Q: The target is a SPOR domain-containing protein from Wilnyevirus, possibly just one domain: MASQYLKVVTSGKYYADSFFEYFYTFETTNPANTWVAAGVKSSVNYVVSPNFSTQDEAERYLEKLLK

The starting binder is a nanobody: QVQLVESGGGLVQAGGSLRLSCAASGRTSSIKTMGWFRQAQGKEREFVATILLINGYPYYTNSVKGRFTISRDDATNTVYLQMNSLKPEDTAIYYCAASSRRRFSGYKDASKYDYWGQGTQVTVSS

A model of the two together, with the target as the first chain:
């Protein structure tokens, strides 16, 4: 799937999906019990999703985003 | 172009431990994710655990969290599944799986994995 641009939540800025080296979901450390999806560039996480209360929700969001 | 070989399966009593290994060979530099699925008799193959090779981040199905640990050895292109506190419901054929997809998502979906091992039997007796 060709994604065009993704909004980075913390900055409000849009990046081409090709800017990112890879994507993954992870539990944030603050707040705890919160999962997000991020694109990664040069070991920096760029959060591209809302906060979720489960990892399954974050993973489903990422699947939809990368379709 | 990529071959996966599992080892470490066997028979163990409930409460016991086993360590599965999956060695990758061939064009292993293309592999981005490695993990484990299992299939109990009469059931569909189900996700167990996977690890992103680029950053080592692990994922687990809920029923194994706290009991199973996936890990990697970058030097040998091998992933391990340490299985502790085994239960009879963990009885299954365990398959190693790998994805070379750069934009990997849907880690629980077997169709997203491009390479598969032959499987190793794990049997947990009560």
């Amino acid at each position: 799937m060709a994604s065009q641009y993704l909004k980075v939540v913390t900055s409000g800025k849009y990046y081409a999906d090709s800017f990112f080296e890879y994507f993954y979901t992870f539990e944030t450390t603050n707040p705890a019990n919160t999962w997000v999806a991020a694109g990664v560039k040069s070991s920096v996480n760029y959060v591209v999703s809302p906060n979720f209360s489960t990892q399954d929700e974050a993973e489903r969001y990422l699947e939809k985003l990368l379709k | 172009q990529v071959q996966l070989v599992e080892s470490g399966g066997g028979l163990v009593q409930a409460g016991g431990s086993l360590r599965l290994s999956c060695a990758a060979s061939g064009r292993t530099s293309s592999i981005k994710t490695m993990g484990w699925f299992r299939q109990a008799q009469g059931k569909e193959r189900e996700f167990v655990a996977t690890i992103l090779l680029i950053n080592g981040y692990p994922y687990y199905t809920n029923s194994v969290k706290g009991r199973f640990t996936i890990s990697r050895d970058d030097a040998t292109n091998t992933v391990y599944l340490q299985m502790n506190s085994l239960k009879p419901e963990d009885t299954a054929i365990y398959y190693c799986a790998a994805s070379s997809r750069r934009r990997f998502s849907g880690y629980k979906d077997a169709s997203k994995y491009d390479y598969w091992g032959q499987g190793t039997q794990v049997t947990v007796s009560s």

Where do they meet?

A: The nanobody's CDR2 loop lies along a target strand running through Tyr22, Tyr24 and Glu27. CDR3 reaches a target helix bearing Gln55, Glu59, Leu62, Glu63 and Leu66. Numbering is sequential along each chain, not by antibody convention. All structures and binding changes here are computed, not measured.

Q: Each trial alters the reference, the best nanobody so far. What does Ile54Gly in CDR2 do?

A: Predicted affinity increases, making this the reference. Ile54 rests on target Tyr22, whereas glycine only grazes it, but binder Arg102 gains contacts with target Asp17 and Glu21. Removing the side chain may let the loops settle differently.

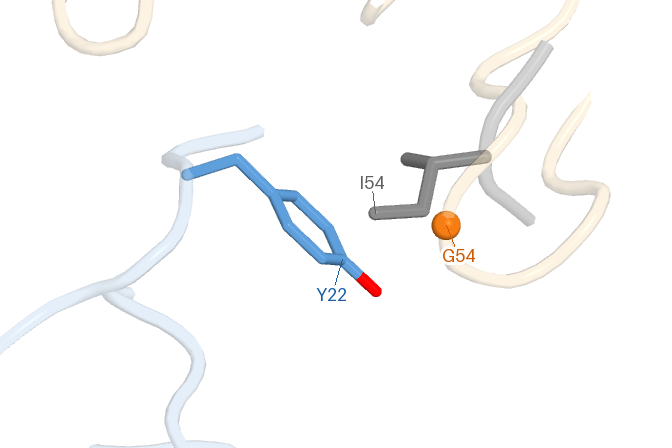
Ile54Gly beside target Tyr22, with the old side chain gray, the new one orange and target residues blue. Only one of the repeated predictions is pictured each time, with dashes for its possible hydrogen bonds; the text follows the consensus of the predictions, so the two can differ.

Q: What about Gly54Leu, Tyr59Leu and Lys108Asp?

A: The predicted effect is strongly negative, and no reliable pose emerges. Leucine cannot reproduce binder Tyr59's hydrogen bond to the target's Thr25 backbone, and aspartate puts negative charge where Lys108 pairs with target Asp56. No single replacement can be blamed.

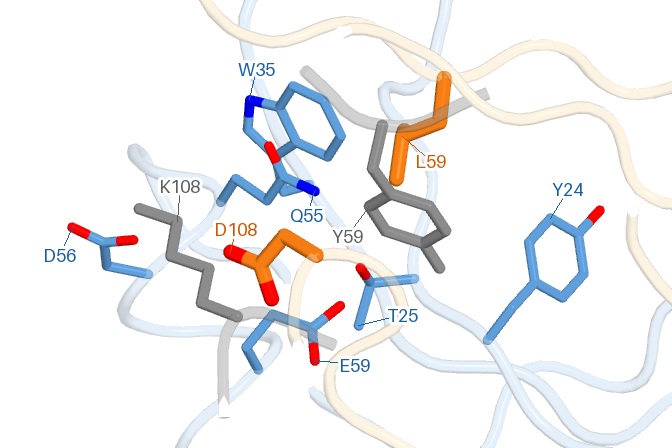
Tyr59Leu and Lys108Asp near target Thr25, Gln55 and Asp56.

Q: And Leu52Ile with Phe104Ile?

A: The modelled interaction gets stronger, and both carry forward. Ile52 keeps leucine's contacts with target Tyr22 and Tyr24. Phe104 hardly meets the target, while Ile104 nestles against both tyrosines. Binder residues 102 and 104 now form backbone hydrogen bonds with target Phe23, suggesting that CDR3 fits the strand edge better.

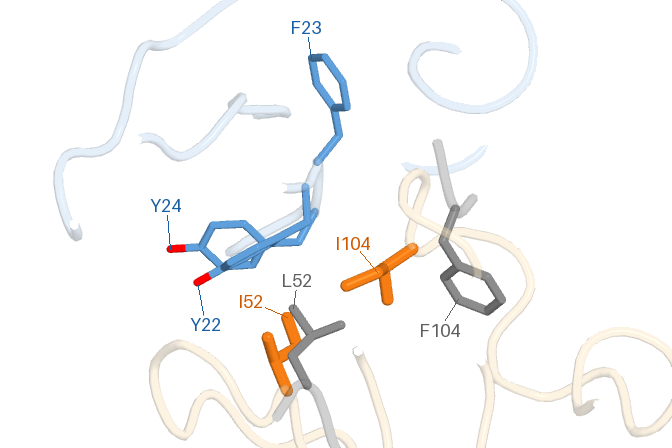
Phe104Ile and Leu52Ile with target Tyr22, Phe23 and Tyr24.

Q: How do Gly54Phe, Arg102Gly and Gly106Asn fare?

A: This variant is far less likely to bind, by the model, and its placement is uncertain. It loses the arginine that hydrogen-bonds to the backbone of target Asp17 and Phe20. Replacing two glycines could also restrict the loops.

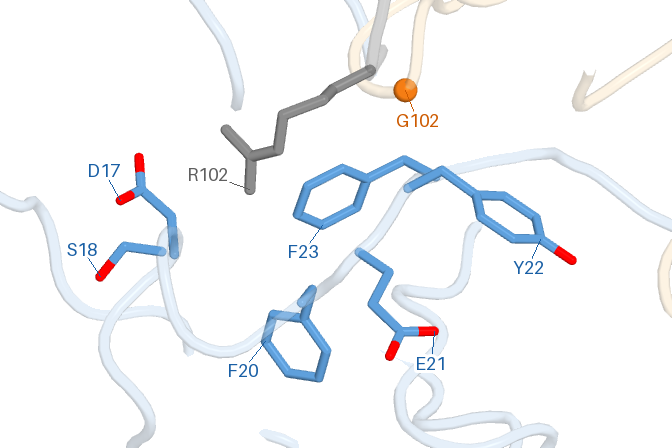
Arg102Gly near target Asp17, Phe20 and Phe23.

Q: What follows from Asn55Leu and Ser105Arg?

A: Predicted affinity decreases sharply, with no dependable pose. Leucine's side chain cannot replace binder Asn55's hydrogen bonds to target Tyr22 and Tyr24. Arginine might be too long where Ser105 sits against target Leu62 and Glu63, despite the nearby negative charge.

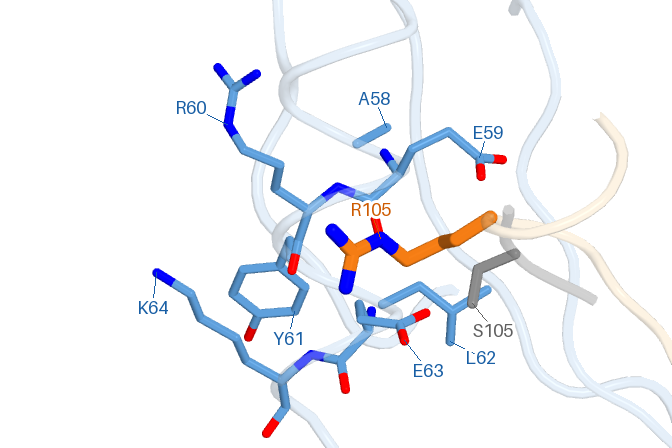
Ser105Arg laid onto the earlier pose, near target Glu59, Leu62 and Glu63.

Q: Suppose the replacements are Asn55Ala, Tyr57Ser and Tyr107Leu?

A: The modelled interaction gets much weaker. Ala55 keeps a backbone hydrogen bond to target Tyr22, but Ser57 gives up tyrosine's packing on target Tyr24 and Phe26. Leu107 loses the hydrogen bond to target Gln55 and only brushes Glu59. Both loops appear to lose grip.

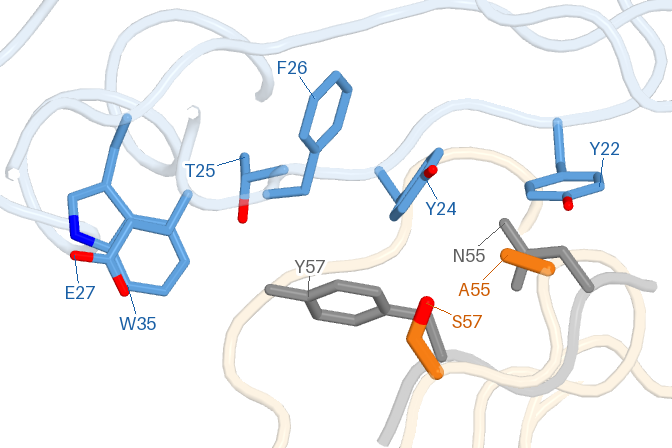
Tyr57Ser and Asn55Ala near target Tyr22, Tyr24 and Phe26.

Q: What does Arg102Ile do alone?

A: Its predicted effect is strongly negative, leaving no trustworthy pose. Isoleucine lacks arginine's reach and hydrogen-bond donors, so the links to the backbone of target Asp17 and Phe20 probably help anchor CDR3.

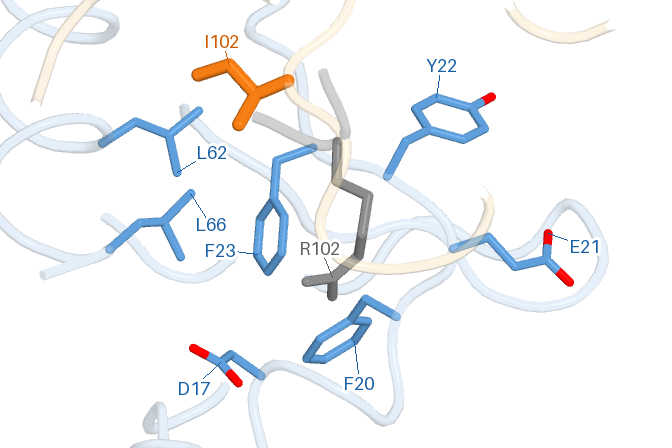
Arg102Ile near target Asp17, Phe20 and Phe23.

Q: And Tyr57Thr alone?

A: Predicted affinity decreases steeply. Tyr57 covers target Tyr24 and Phe26 and hydrogen-bonds to the Glu27 backbone, whereas threonine makes no lasting contact. Binder Asn55 also loses its bond to target Tyr24. Threonine seems too short to span this aromatic patch.

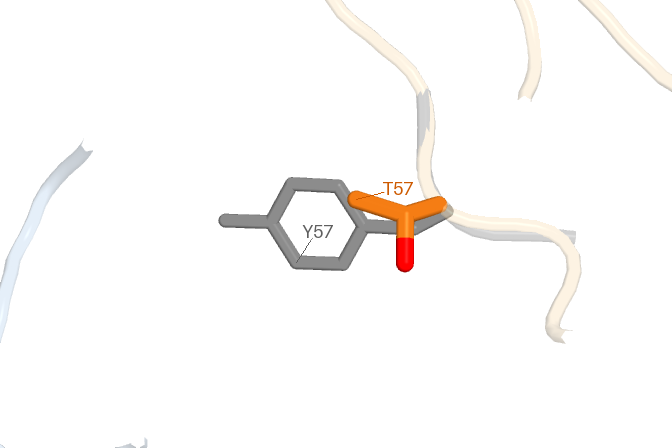
Tyr57Thr with the old binder laid onto the new pose, and no target residue close enough to draw.

Q: What happens with Arg102Gly, Arg103Glu and Ser105Gln?

A: The modelled interaction becomes far weaker. Gly102 only skims the target strand, and Gln105 the helix. Arg103 lies along target Leu62, Glu63 and Leu66, but glutamate holds no steady contact, perhaps repelled by the acidic helix. Binder Ile104 also loses its backbone bond to target Phe23.

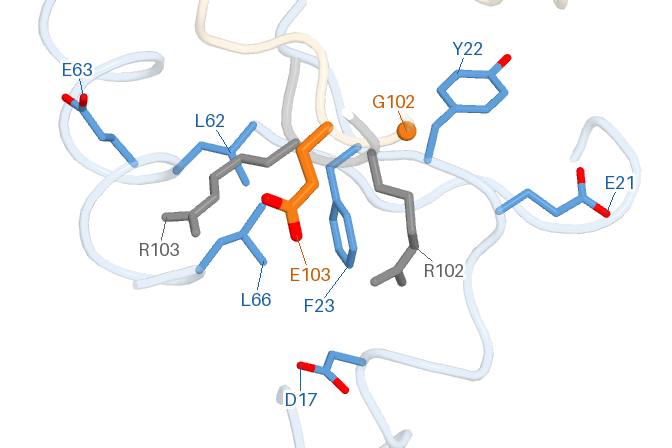
Arg102Gly and Arg103Glu near target Asp17, Phe23, Glu63 and Leu66.

Q: How about Lys32Tyr in CDR1, with Arg103Ile and Ser105Ile?

A: The nanobody is more likely to bind, by the model, and all three join the reference. Tyr32, like lysine, leans on target Tyr22. Ile103 sits against target Leu62 and Leu66, and Ile105 against Glu59, Leu62 and Glu63. Hydrogen bonds to target Glu63 disappear, so covering the leucines with nonpolar side chains plausibly compensates, though the credit is shared.

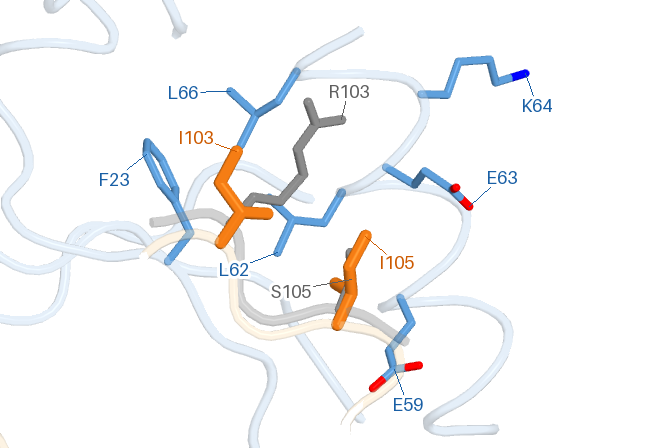
Arg103Ile and Ser105Ile against target Leu62, Glu63 and Leu66.

Q: What comes of Tyr59Met and Ile104Ser?

A: A large decrease in predicted affinity. Met59 loses the hydrogen bond to target Thr25 and scarcely reaches Gln55. Ser104 keeps the backbone bond to target Phe23 and contact with Tyr24, but no longer packs against Tyr22. Either loss could matter.

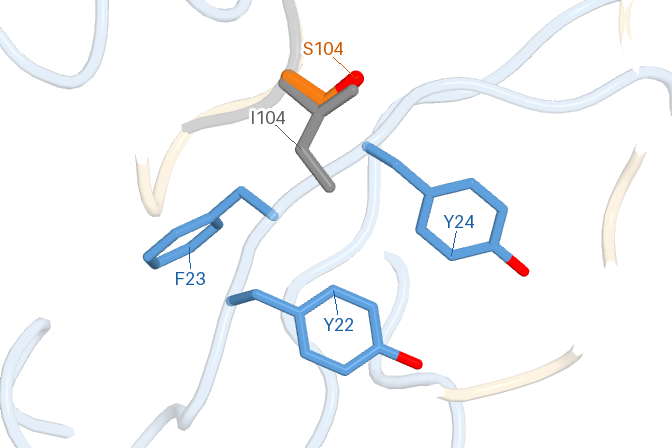
Ile104Ser beside target Tyr22, Phe23 and Tyr24.

Q: And Arg102Tyr, Ile103Trp and Tyr107Val?

A: Together their predicted effect is strongly negative. Tyr102 retains the backbone pairing with target Phe23 but loses the bond to Phe20. Trp103 trades target Leu62 for Phe23, and Val107 lets go of target Gln55. The added rings apparently cannot offset these losses.

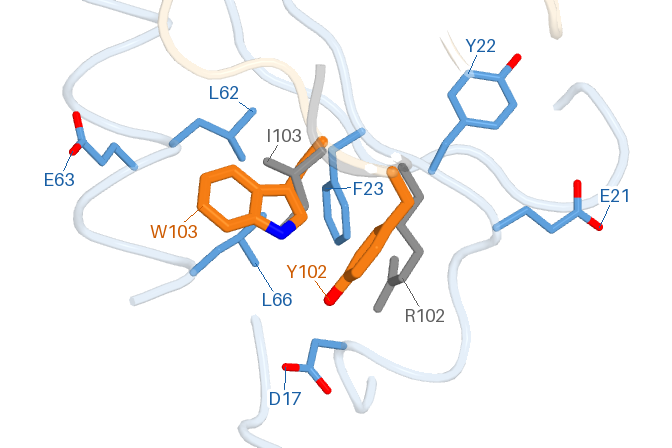
Arg102Tyr and Ile103Trp near target Tyr22, Phe23, Leu62 and Leu66.

Q: What do Tyr59Ala and Gly106Val do?

A: They make the modelled interaction much weaker. Alanine abandons target Thr25 and Gln55. Val106 preserves the backbone hydrogen bond to target Glu59, but neighbouring Ile105 and Tyr107 lose contact with target Leu62 and Gln55 respectively. Either replacement might unsettle CDR3.

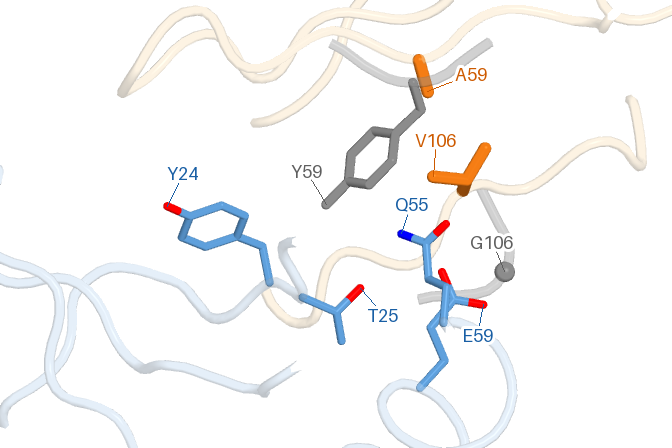
Tyr59Ala and Gly106Val near target Thr25, Gln55 and Glu59.

Q: What about Ile52Val, Gly54Glu and Tyr107Glu?

A: Predicted affinity is essentially unchanged, so the reference stays. Val52 still meets target Tyr22 and Tyr24, and Glu54 adds hydrogen bonds to target Tyr22 and Ser43. Glu107 keeps the bond to target Gln55 but brings like charge near Glu59. Gains and costs may cancel.

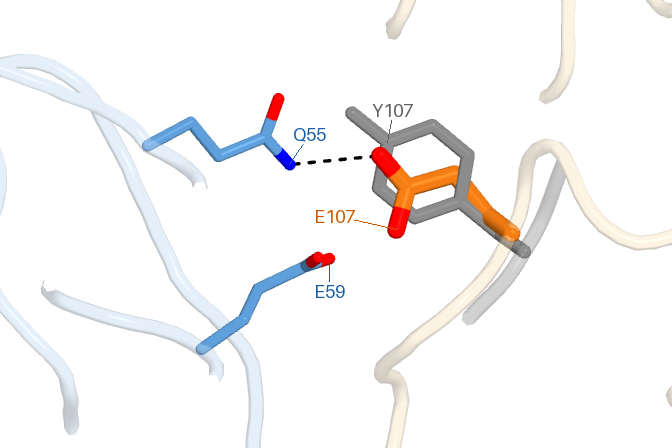
Tyr107Glu beside target Gln55 and Glu59.

Q: How do Tyr32Lys and Ile103Phe compare?

A: By the model, the result is much less likely to bind. Lys32 still touches target Tyr22, though binder Arg102 no longer does. Phe103, like tryptophan earlier, contacts target Phe23 and Leu66 but leaves Leu62. A ring may fit poorly here, but the lysine could contribute too.

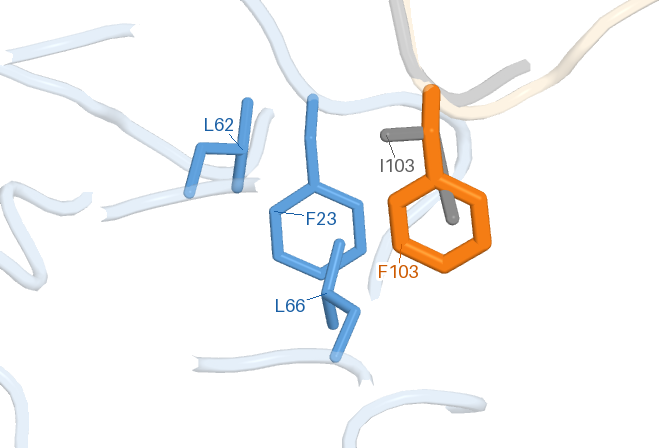
Ile103Phe among target Phe23, Leu62 and Leu66.

Q: What does Arg102Leu do by itself?

A: The modelled interaction gets far weaker. Leucine keeps the backbone pairing with target Phe23 but loses the hydrogen bond to Phe20 and the packing on Tyr22. As with isoleucine, a nonpolar chain seems unable to stand in for arginine.

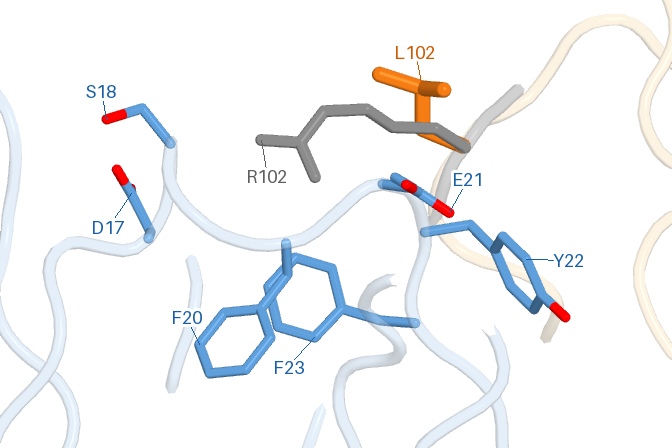
Arg102Leu near target Phe20, Tyr22 and Phe23.

Q: And Ile52Leu, Asn55His and Arg102Gly?

A: Predicted affinity decreases greatly, and the model cannot place the nanobody with confidence. Leu52 appears in earlier references, so likelier causes are losing Arg102's bond to target Phe20 or disturbing binder Asn55's bonds to target Tyr22 and Tyr24.

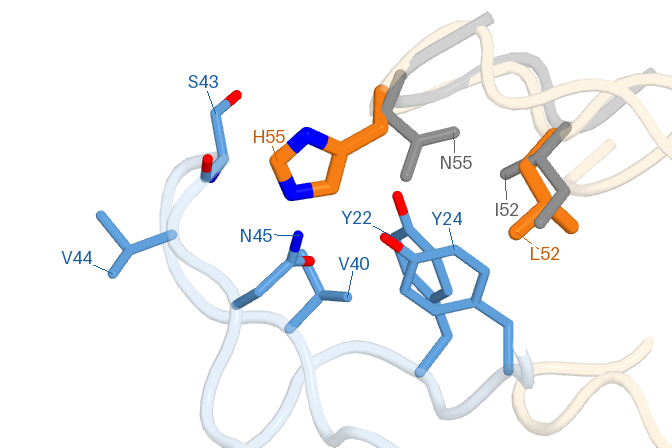
Asn55His and Ile52Leu near target Tyr22 and Tyr24.

Q: What is the effect of Asn55Ser?

A: The predicted effect is negative. Serine hydrogen-bonds to target Tyr22 through its backbone, but the link to Tyr24 is gone. Asparagine's longer amide side chain seems better suited to engaging both tyrosines.

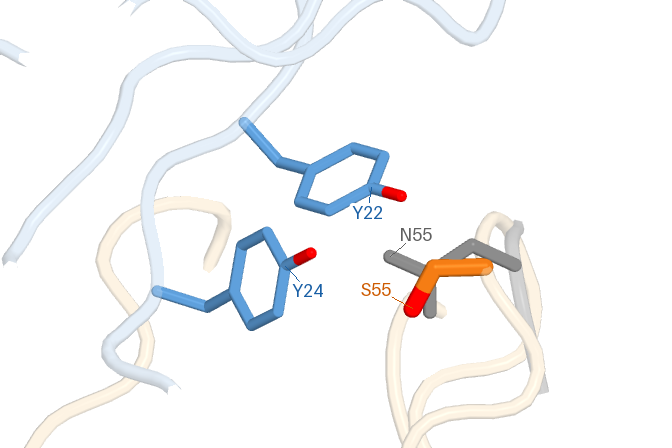
Asn55Ser beside target Tyr22 and Tyr24.

Q: Which design comes out best overall?

A: The one carrying Lys32Tyr, Leu52Ile, Ile54Gly, Arg103Ile, Phe104Ile and Ser105Ile. Its modelled interaction is far stronger than the starting nanobody's, and its interface is confidently predicted.

Its sequence is: QVQLVESGGGLVQAGGSLRLSCAASGRTSSIYTMGWFRQAQGKEREFVATIILGNGYPYYTNSVKGRFTISRDDATNTVYLQMNSLKPEDTAIYYCAASSRRIIIGYKDASKYDYWGQGTQVTVSS

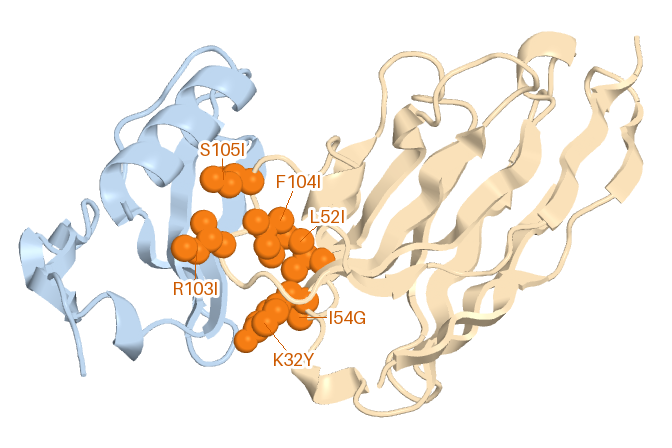
The final complex, with the target pale blue, the binder pale orange and side chains that differ from the start as orange spheres.

Q: What does this target want from a binder?

A: Along the target strand, the predictions favor branched nonpolar side chains at binder positions 52 and 104 against Tyr22 and Tyr24, with Asn55 hydrogen-bonding to both. Binder Tyr57, Tyr59 and Arg102 supply long side chains that bond to the target's backbone, while residues 102 and 104 pair with its Phe23. Binder Tyr32 adds packing on target Tyr22. At position 54, glycine outperforms isoleucine, though glutamate is tolerated in one combination.

On the target helix, they favor isoleucines at binder 103 and 105 over Leu62 and Leu66, Gly106 against Glu59, and a side chain at 107 that can hydrogen-bond to Gln55.

The clearest things to avoid, by the model, are nonpolar replacements of Arg102 and shortening Tyr57 or Asn55, each unfavorable alone. Replacing binder Tyr59, or putting a ring or an acid at 103, also looks unfavorable, though that evidence comes only from combined replacements.